# Computed redesign of a minibinder against an AcrR-family regulator

The target is a bacterial DNA-binding transcriptional regulator of the AcrR family; the sequence below may be only one domain of it. The binder is an 85-residue minibinder. The structures and the direction of every binding change described here are computed, and no measurement has confirmed them.

Target sequence: MGRPREFDDTAAVDAAMEVFWRKGYEATTTQDLCDSTGLGRGSLYNAFGSKRGLYEAALRRYSVVGPQGQLEILERPGSVKERLRALMVWCVDVDMADPERKGCLAINAAVDASGRTSEIAELAHKQFVRLEQTICHLMAVGQSTGELSTERSPLQAARFFQSAYYGLRVLGKVTDDRAALLDVIEGTLSAL

Starting design: MKKLEKLLKEYKDKVEVKRKKNAILIHVIKDGKIVAYIVVYPYDNGDVELYIFLLKSPNKVEEFVLYHLSDEDELVEKVKEVIER

This is the structural model for those sequences.
């Protein structure tokens, strides 16, 4: 039985999530987490067990709040290619407008997972699978309307698109060349 | 896919079917609305990928299931189950 909680875990996790998102897992210190959450070292470890435990909590929180913008765009009216283009353009513009170029926490976590950890890898994978399923439905719709080729199954097409989409999220962290990213968008969509 | 085609003919008032080179695309209709997308994606070796998308609205999937099947009786059973939901 841990000590009684004296704070809102959601607020603490949100503050920690921001630090991990900005600095990455390895560069984030216990002092950074104390400063951002307002918790003493003892309280932080009693609530979350470790830096890794808090990072896992941040990832679980991100799986709730992070996908909302993506899903909103994919639910808009328009053709499948128009919606997929809107998503890719949106992520390029959002990522490039961010002065800290934080990108996607789930992708960052997957890249930072040196070797596999069961919980970090599982949390990232679950988030990736949810988007893959949404895109897979869109691919099936586009095939049914004749907009998209049936040379690949809906799942194969979805995996292709999602890999390119995640690649844009990574490139957007390090380049100022928007035209190069738009080339990727158009090349990806033309291959569908 | 003789058995699947027989099923689709039997339920012609409840489905819209588009046949593509590599896929059979089925929209399940209930009360004038599309309630499911089904993709039947057969391979040369007789295996079939069966994609089922149960819809909450035209642009929003409520549930997605993918089956890997090699038995046309099972394929027909799964498709019929969706049509009859």
């Amino acid at each position: 039985m841990g000590r009684p909680r004296e704070f809102d875990d959601t607020a603490a996790v949100d503050a920690a999530m921001e630090v991990f998102w900005r600095k990455g897992y390895e560069a984030t210190t216990t002092q950074d987490l104390c400063d951002s959450t307002g918790l003493g070292r003892g309280s932080l470890y009693n609530a979350f067990g470790s830096k890794r435990g808090l990072y896992e909590a941040a990832l679980r929180r991100y799986s709730v709040v992070g996908p909302q913008g993506q899903l909103e765009i994919l639910e808009r009216p328009g053709s499948v290619k128009e919606r997929l283009r809107a998503l890719m353009v949106w992520c390029v513009d959002v990522d490039m407008a961010d002065p800290e170029r934080k990108g996607c926490l789930a992708i960052n976590a997957a890249v930072d997972a040196s070797g596999r950890t069961s919980e970090i890898a599982e949390l990232a994978h679950k988030q990736f699978v949810r988007l893959e399923q949404t895109i897979c439905h869109l691919m099936a719709v586009g095939q049914s309307t004749g907009e998209l080729s049936t040379e690949r199954s809906p799942l194969q097409a979805a995996r292709f698109f999602q890999s390119a989409y995640y690649g844009l999220r990574v490139l957007g962290k390090v380049t100022d060349d928007r035209a190069a990213l738009l080339d990727v968008i158009e090349g990806t969509l033309s291959a569908l | 896919m003789k058995k699947l085609e027989k099923l689709l003919k039997e339920y012609k008032d409840k489905v819209e079917v588009k046949r593509k080179k590599n896929a059979i695309l089925i929209h399940v209709i209930k009360d004038g609305k599309i309630v499911a997308y089904i993709v039947v994606y057969p391979y040369d070796n007789g295996d079939v990928e069966l994609y089922i998308f149960l819809l909450k609205s035209p642009n929003k999937v409520e549930e997605f299931v993918l089956y890997h099947l090699s038995d046309e009786d099972e394929l027909v059973e799964k498709v019929k189950e969706v049509i009859e939901r």

The starting design lays its strands against target helices and the loop around T150 to S153. At one edge, binder K18 and N22 use their side chains to hydrogen-bond to the backbones of target S144 and T150, while K20 and A23 lie against T150. Binder L25 rests on target Q143, and H27 hydrogen-bonds to S144. In the middle, binder Y37 covers target H137 and V141, and Y41 hydrogen-bonds to the backbones of T150 and E151. Further along, binder Y51 and F53 meet target C136; Y51 also reaches S153, P154 and L155, and F53 reaches H137 and A140. Binder V61 and F64 complete the contact, against target H137 and against Q133 and C136.

## 1. L25->F

The L25->F mutant is predicted to bind much better than the starting design. Binder L25, on strand 2, touches only target Q143. F25 still covers Q143 and also reaches target A140, S144 and T150. Nearby, binder Y37 gains contact with A140, including a hydrogen bond to its backbone, although A23 loses its contact with T150. The likely reason is size: the larger aromatic ring covers more of the target surface. F25 is carried forward.

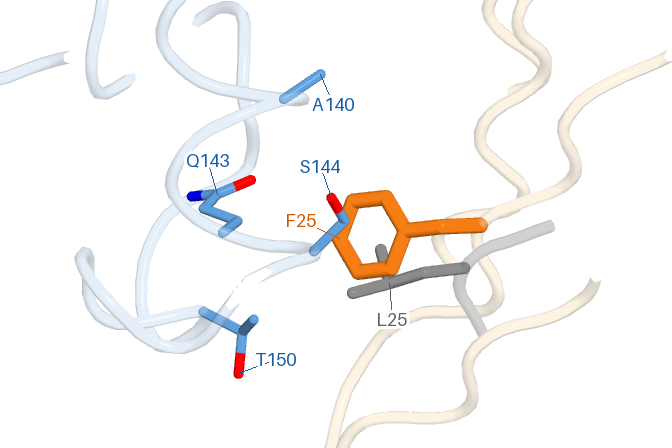
Close-up of L25->F, with the old side chain gray, the new one orange, and target residues A140, Q143, S144 and T150 blue. In every panel, a dashed line is a polar contact in that particular model; the text goes by what most predictions agree on, which may be fewer bonds.

## 2. N22->K

For N22->K, the calculation sees essentially no change from the best design so far, and N22 stays. This loop residue sits beside target T150 and hydrogen-bonds to its backbone. K22 gives up that bond, keeps touching T150, and forms a salt bridge with target E151. Binder K20 meanwhile loses its contact with T150. The new charge pairing may simply offset what is lost.

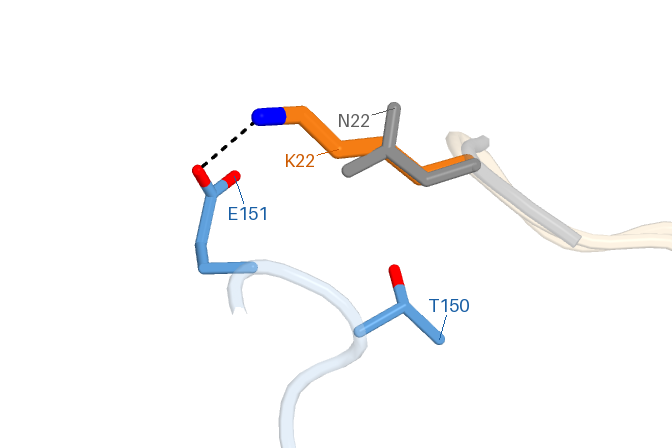
Close-up of N22->K beside target residues T150 and E151.

## 3. Y51->R/F53->M/F64->I

The mutant with swaps Y51->R, F53->M and F64->I is strongly disfavored by the calculation, and none is kept. In the best design so far, binder Y51 touches target C136, P154 and L155 and hydrogen-bonds to S153 and the backbone of L155. F53 covers target C136, H137 and A140, and F64 lies on Q133. With all three changed, the model no longer places the binder reliably, so no new contacts can be read. Losing two aromatic side chains and adding a charge among largely nonpolar neighbors probably hurts, but the swaps cannot be separated.

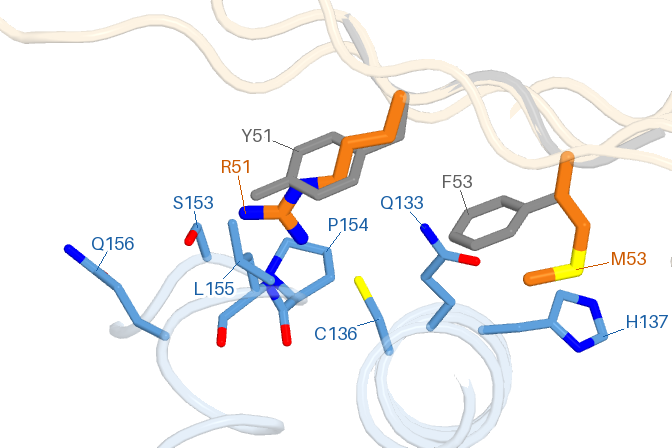
Close-up of Y51->R and F53->M, laid onto the earlier design's pose, with target residues Q133, C136, H137, S153, P154, L155 and Q156.

## 4. K6->E

Swapping K6->E leaves predicted binding about where it was, and K6 remains. This residue is on helix 1 of the binder and has no steady contact with the target, either as lysine or as glutamate. Reversing its charge therefore has little to act on at the interface.

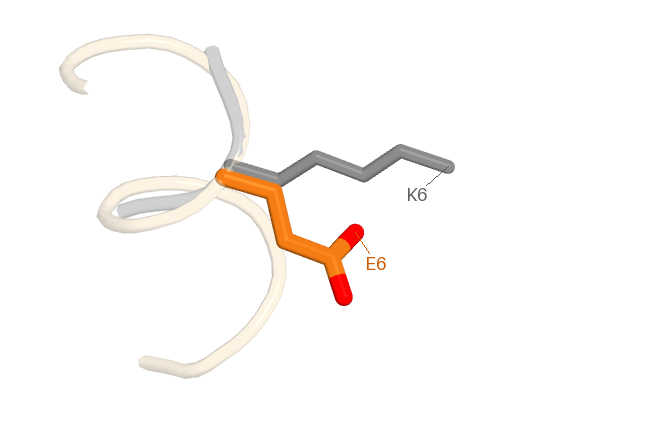
Close-up of K6->E, where no target residue is close enough to be drawn.

## 5. L66->K

The modelled interface deteriorates with L66->K, so the best design so far keeps its leucine. Binder L66, on strand 5, makes only marginal contact with target L155. K66 actually rests more firmly on L155, but binder Y51 loses its hydrogen bond to that residue's backbone. A charged lysine is probably a poor partner for a nonpolar leucine, so the extra contact need not help.

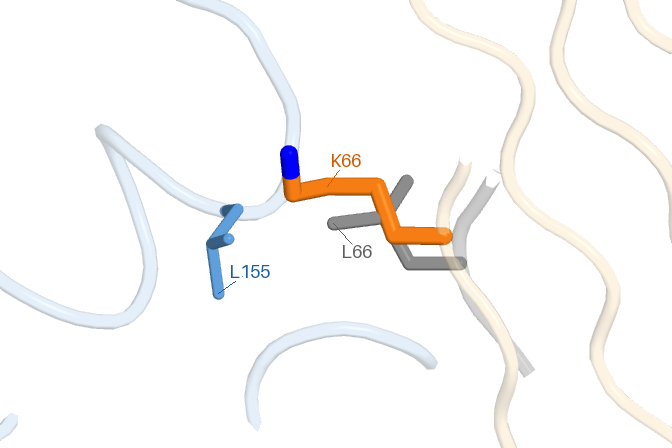
Close-up of L66->K beside target residue L155.

## 6. N22->D

With N22->D, predicted binding again stays level, and N22 is retained. The asparagine touches target T150 and hydrogen-bonds to its backbone. D22 still touches T150 and still hydrogen-bonds to it, though no longer to the backbone. The similar size and polarity of the two side chains plausibly account for the small effect.

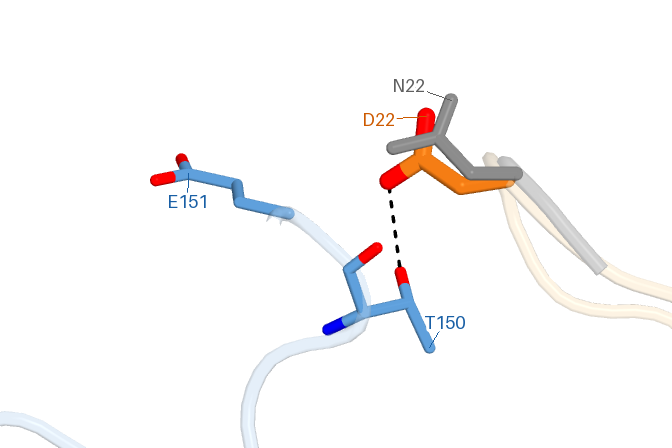
Close-up of N22->D, showing target residues T150 and E151.

## 7. Y51->K

On its own, Y51->K is predicted to bind far worse than the best design so far, and Y51 stays. The tyrosine, on strand 4, combines contact with target C136, P154 and L155 with hydrogen bonds to S153 and the backbone of L155. Once lysine replaces it, the computed binding mode is no longer dependable and gives no contacts to compare. A likely cause is the loss of an aromatic ring that serves both nonpolar and polar neighbors, in exchange for a charge.

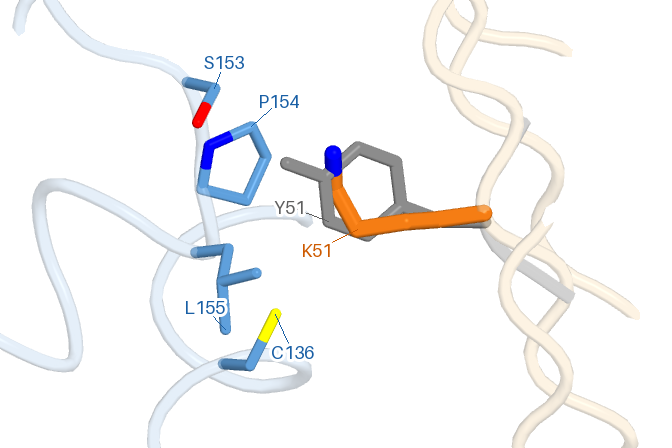
Close-up of Y51->K with target residues C136, S153, P154 and L155.

## 8. F25->R

The F25->R mutant fares far worse in the prediction, and F25 is kept. Binder F25 spreads over target A140, Q143, S144 and T150. With arginine there, the calculation finds no trustworthy placement for the binder. None of those four target residues carries a charge that could pair with arginine, so losing the aromatic surface probably goes uncompensated.

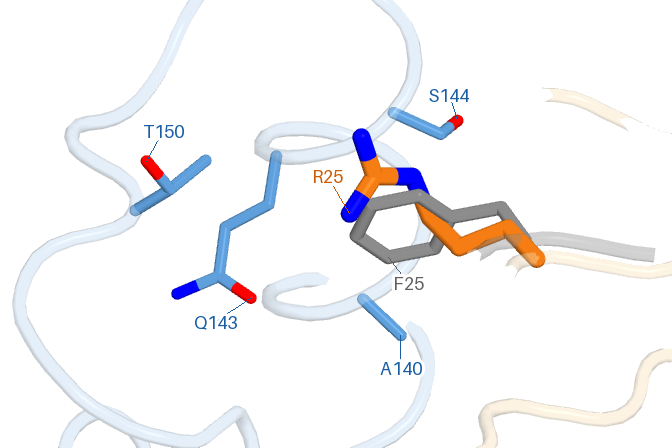
Close-up of F25->R with target residues A140, Q143, S144 and T150.

## 9. K18->N/F53->E

Together, K18->N and F53->E make the modelled interface much worse, and neither is adopted. On strand 1, N18 hydrogen-bonds to target S144 and its backbone, where K18 only touches that residue. On strand 4, E53 hydrogen-bonds to target H137 but gives up F53's contact with C136 and A140. Binder Y37 also loses its hydrogen bond to S144 and its contact with V141. Trading an aromatic side chain for a charged one beside C136 and A140 is the likelier problem, though the pair does not isolate it.

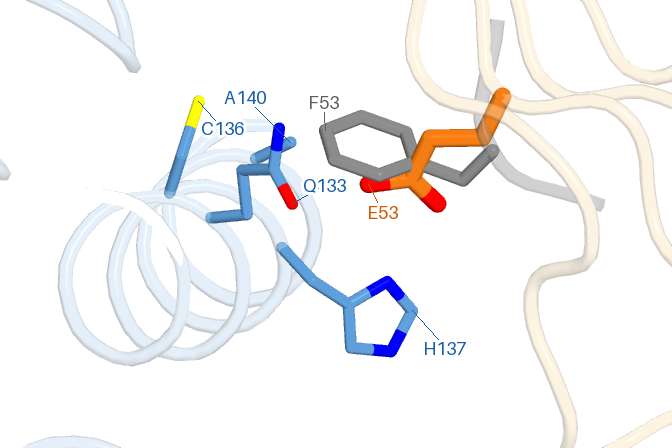
Close-up of F53->E with target residues Q133, C136, H137 and A140.

## 10. K21->T

The K21->T mutant is predicted to bind about as well as the best design so far, which remains unchanged. K21 lies in the binder loop before strand 2 and has no steady target contact. T21 comes just close enough to graze target T150. So slight a contact gives little reason to expect a shift.

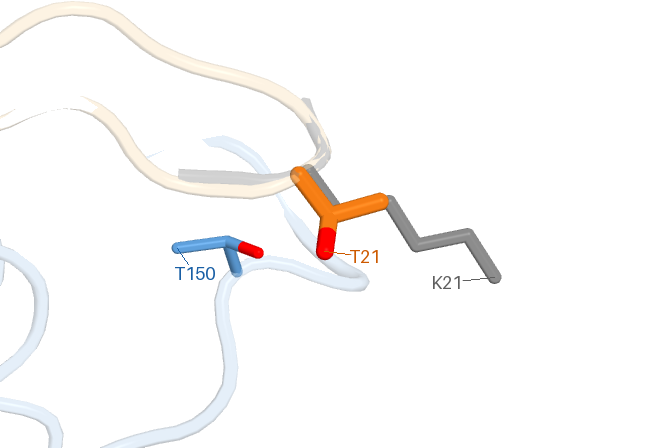
Close-up of K21->T beside target residue T150.

## 11. N22->E/E49->F

Swaps N22->E and E49->F together are heavily disfavored by the calculation, and both are dropped. E22 still touches target T150 and hydrogen-bonds to it, though not to its backbone. On strand 4, E49 has a marginal contact with target S153, which F49 loses, and binder Y51 no longer hydrogen-bonds to the backbone of L155. These modest changes do not explain so large a drop, and the mutant does not show which swap causes it.

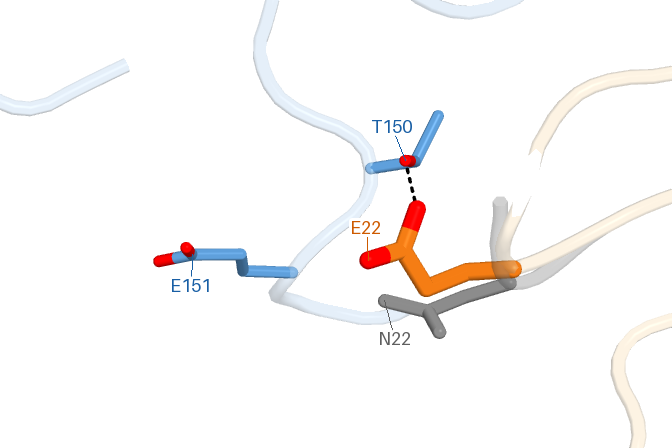
Close-up of N22->E with target residues T150 and E151.

## 12. Y41->A/F53->Y/F64->W

The mutant combining Y41->A, F53->Y and F64->W is predicted to bind far worse, so all three original residues stay. Binder Y41, on strand 3, hydrogen-bonds to the backbones of target T150 and E151 and covers R152, S153 and P154. F53 lies against C136, H137 and A140, and F64 against Q133. The modelled pose becomes too uncertain to show replacement contacts. Alanine is too small to replace tyrosine's reach, which may contribute, but the other two swaps could matter as well.

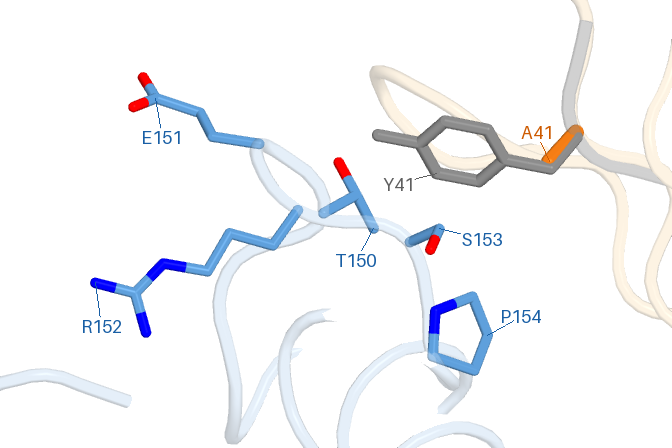
Close-up of Y41->A, laid onto the earlier design's pose, with target residues T150, E151, R152, S153 and P154.

## 13. K20->N/E77->K

The K20->N/E77->K mutant is predicted to bind better and becomes the best design so far, carrying both swaps forward. On strand 1, K20 touches target S144 and T150; N20 keeps T150 and hydrogen-bonds to the backbone of Q143. Residue 77, on helix 2, has no steady target contact before or after. There are losses too: binder N22 no longer hydrogen-bonds to the backbone of T150, and F25 no longer touches T150. The new bond at N20 may help, but the contacts do not settle where the gain comes from.

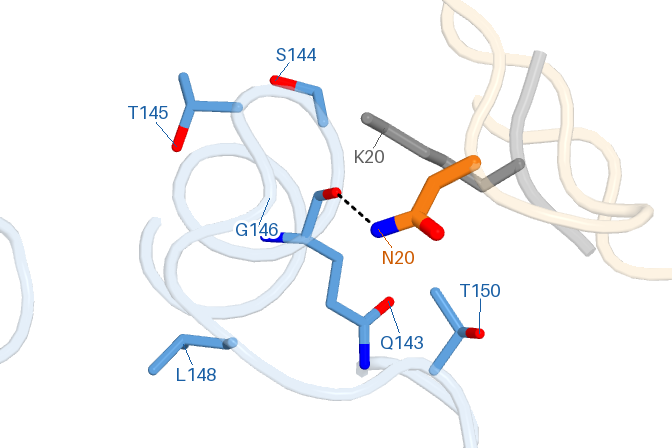
Close-up of K20->N with target residues Q143, S144, T145, G146, L148 and T150.

## 14. N20->R/N22->K/Y37->L

With N20->R, N22->K and Y37->L, the modelled interface improves again, and all three swaps join the best design so far. R20 exchanges N20's bond to the backbone of target Q143 for bonds to the backbones of S144 and T145, while still touching T150. N22 had no steady contact; K22 now touches T150 and E151, hydrogen-bonds to T150 through its own backbone, and forms a salt bridge with E151. L37 drops Y37's hydrogen bonds and its contact with H137 but stays against A140 and V141. Binder F25 also regains T150. Opposite charges at K22 and E151 plausibly help, although no single swap can claim the gain.

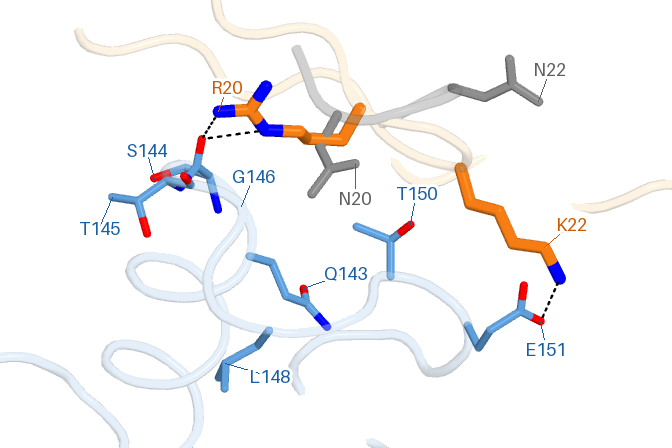
Close-up of N20->R and N22->K with target residues Q143, S144, T145, G146, L148, T150 and E151.

## 15. R20->E/K22->N/F25->L

The R20->E/K22->N/F25->L mutant is predicted to bind worse than the best design so far, and its swaps are not kept. E20 still touches target T150 but loses the hydrogen bonds to the backbones of S144 and T145. N22 hydrogen-bonds to the backbone of T150 but has no salt bridge with E151. L25 keeps Q143 and S144 and loses A140 and T150. Elsewhere, binder N59 loses its hydrogen bond to R83. The smaller side chain at 25 and the lost charge pairing are both plausible causes, and they cannot be told apart here.

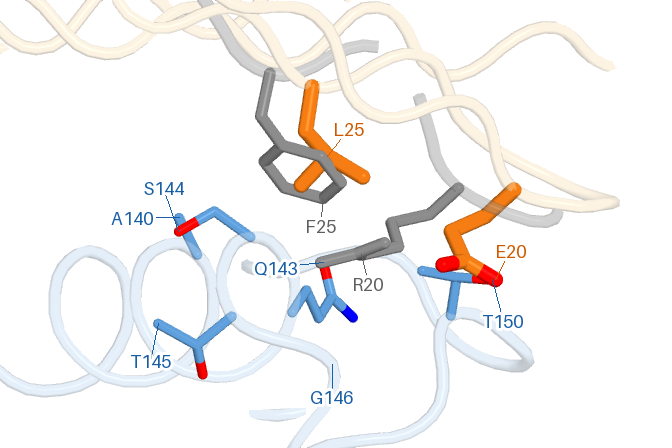
Close-up of F25->L and R20->E with target residues A140, Q143, S144, T145, G146 and T150.

## The overall best design

The best design overall is the N20->R/N22->K/Y37->L mutant, predicted to bind far better than the start. Relative to the starting design, it carries K20->R, N22->K, L25->F, Y37->L and E77->K.

Final design: MKKLEKLLKEYKDKVEVKRRKKAIFIHVIKDGKIVALIVVYPYDNGDVELYIFLLKSPNKVEEFVLYHLSDEDELVKKVKEVIER

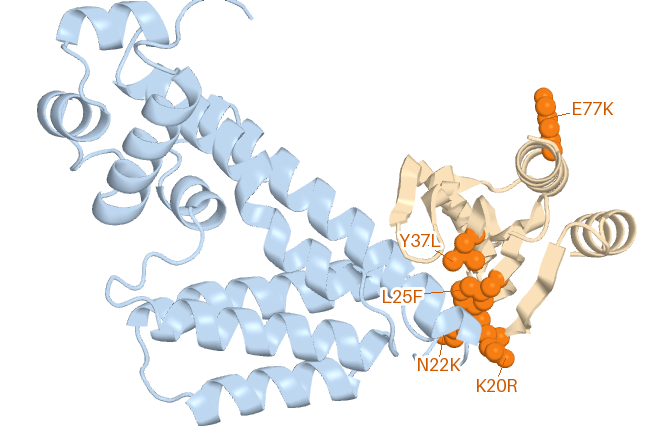
The whole final complex, with the target pale blue, the binder pale orange, and the side chains that differ from the start shown as orange spheres.

## What this target favors in a binder

The predictions most clearly favor a large aromatic side chain at binder position 25, over target A140, Q143, S144 and T150. Phenylalanine gains on its own there, arginine loses heavily, and a return to leucine accompanies a loss in a combined mutant.

Position 51 calls for tyrosine, which can both cover target C136, P154 and L155 and hydrogen-bond around S153. Lysine alone is strongly disfavored, and arginine appears in another poor mutant. Phenylalanine at 53 also looks worth keeping against C136, H137 and A140, but methionine, glutamate and tyrosine were each tried there only alongside other swaps. The same doubt covers Y41 and F64.

Near the target's T150 and E151, position 22 is more forgiving: lysine and aspartate each make little difference alone. Lysine belongs to the best design, where it pairs with E151, but its share of the gain is unknown. Arginine at 20, with hydrogen bonds to the target backbone, and leucine at 37, against A140 and V141, are favored only as parts of that combination.

The predictions advise against placing a positive charge at 25 or 51, or a lysine at 66 beside target L155. Swaps away from steady contact, at positions 6 and 21, change little.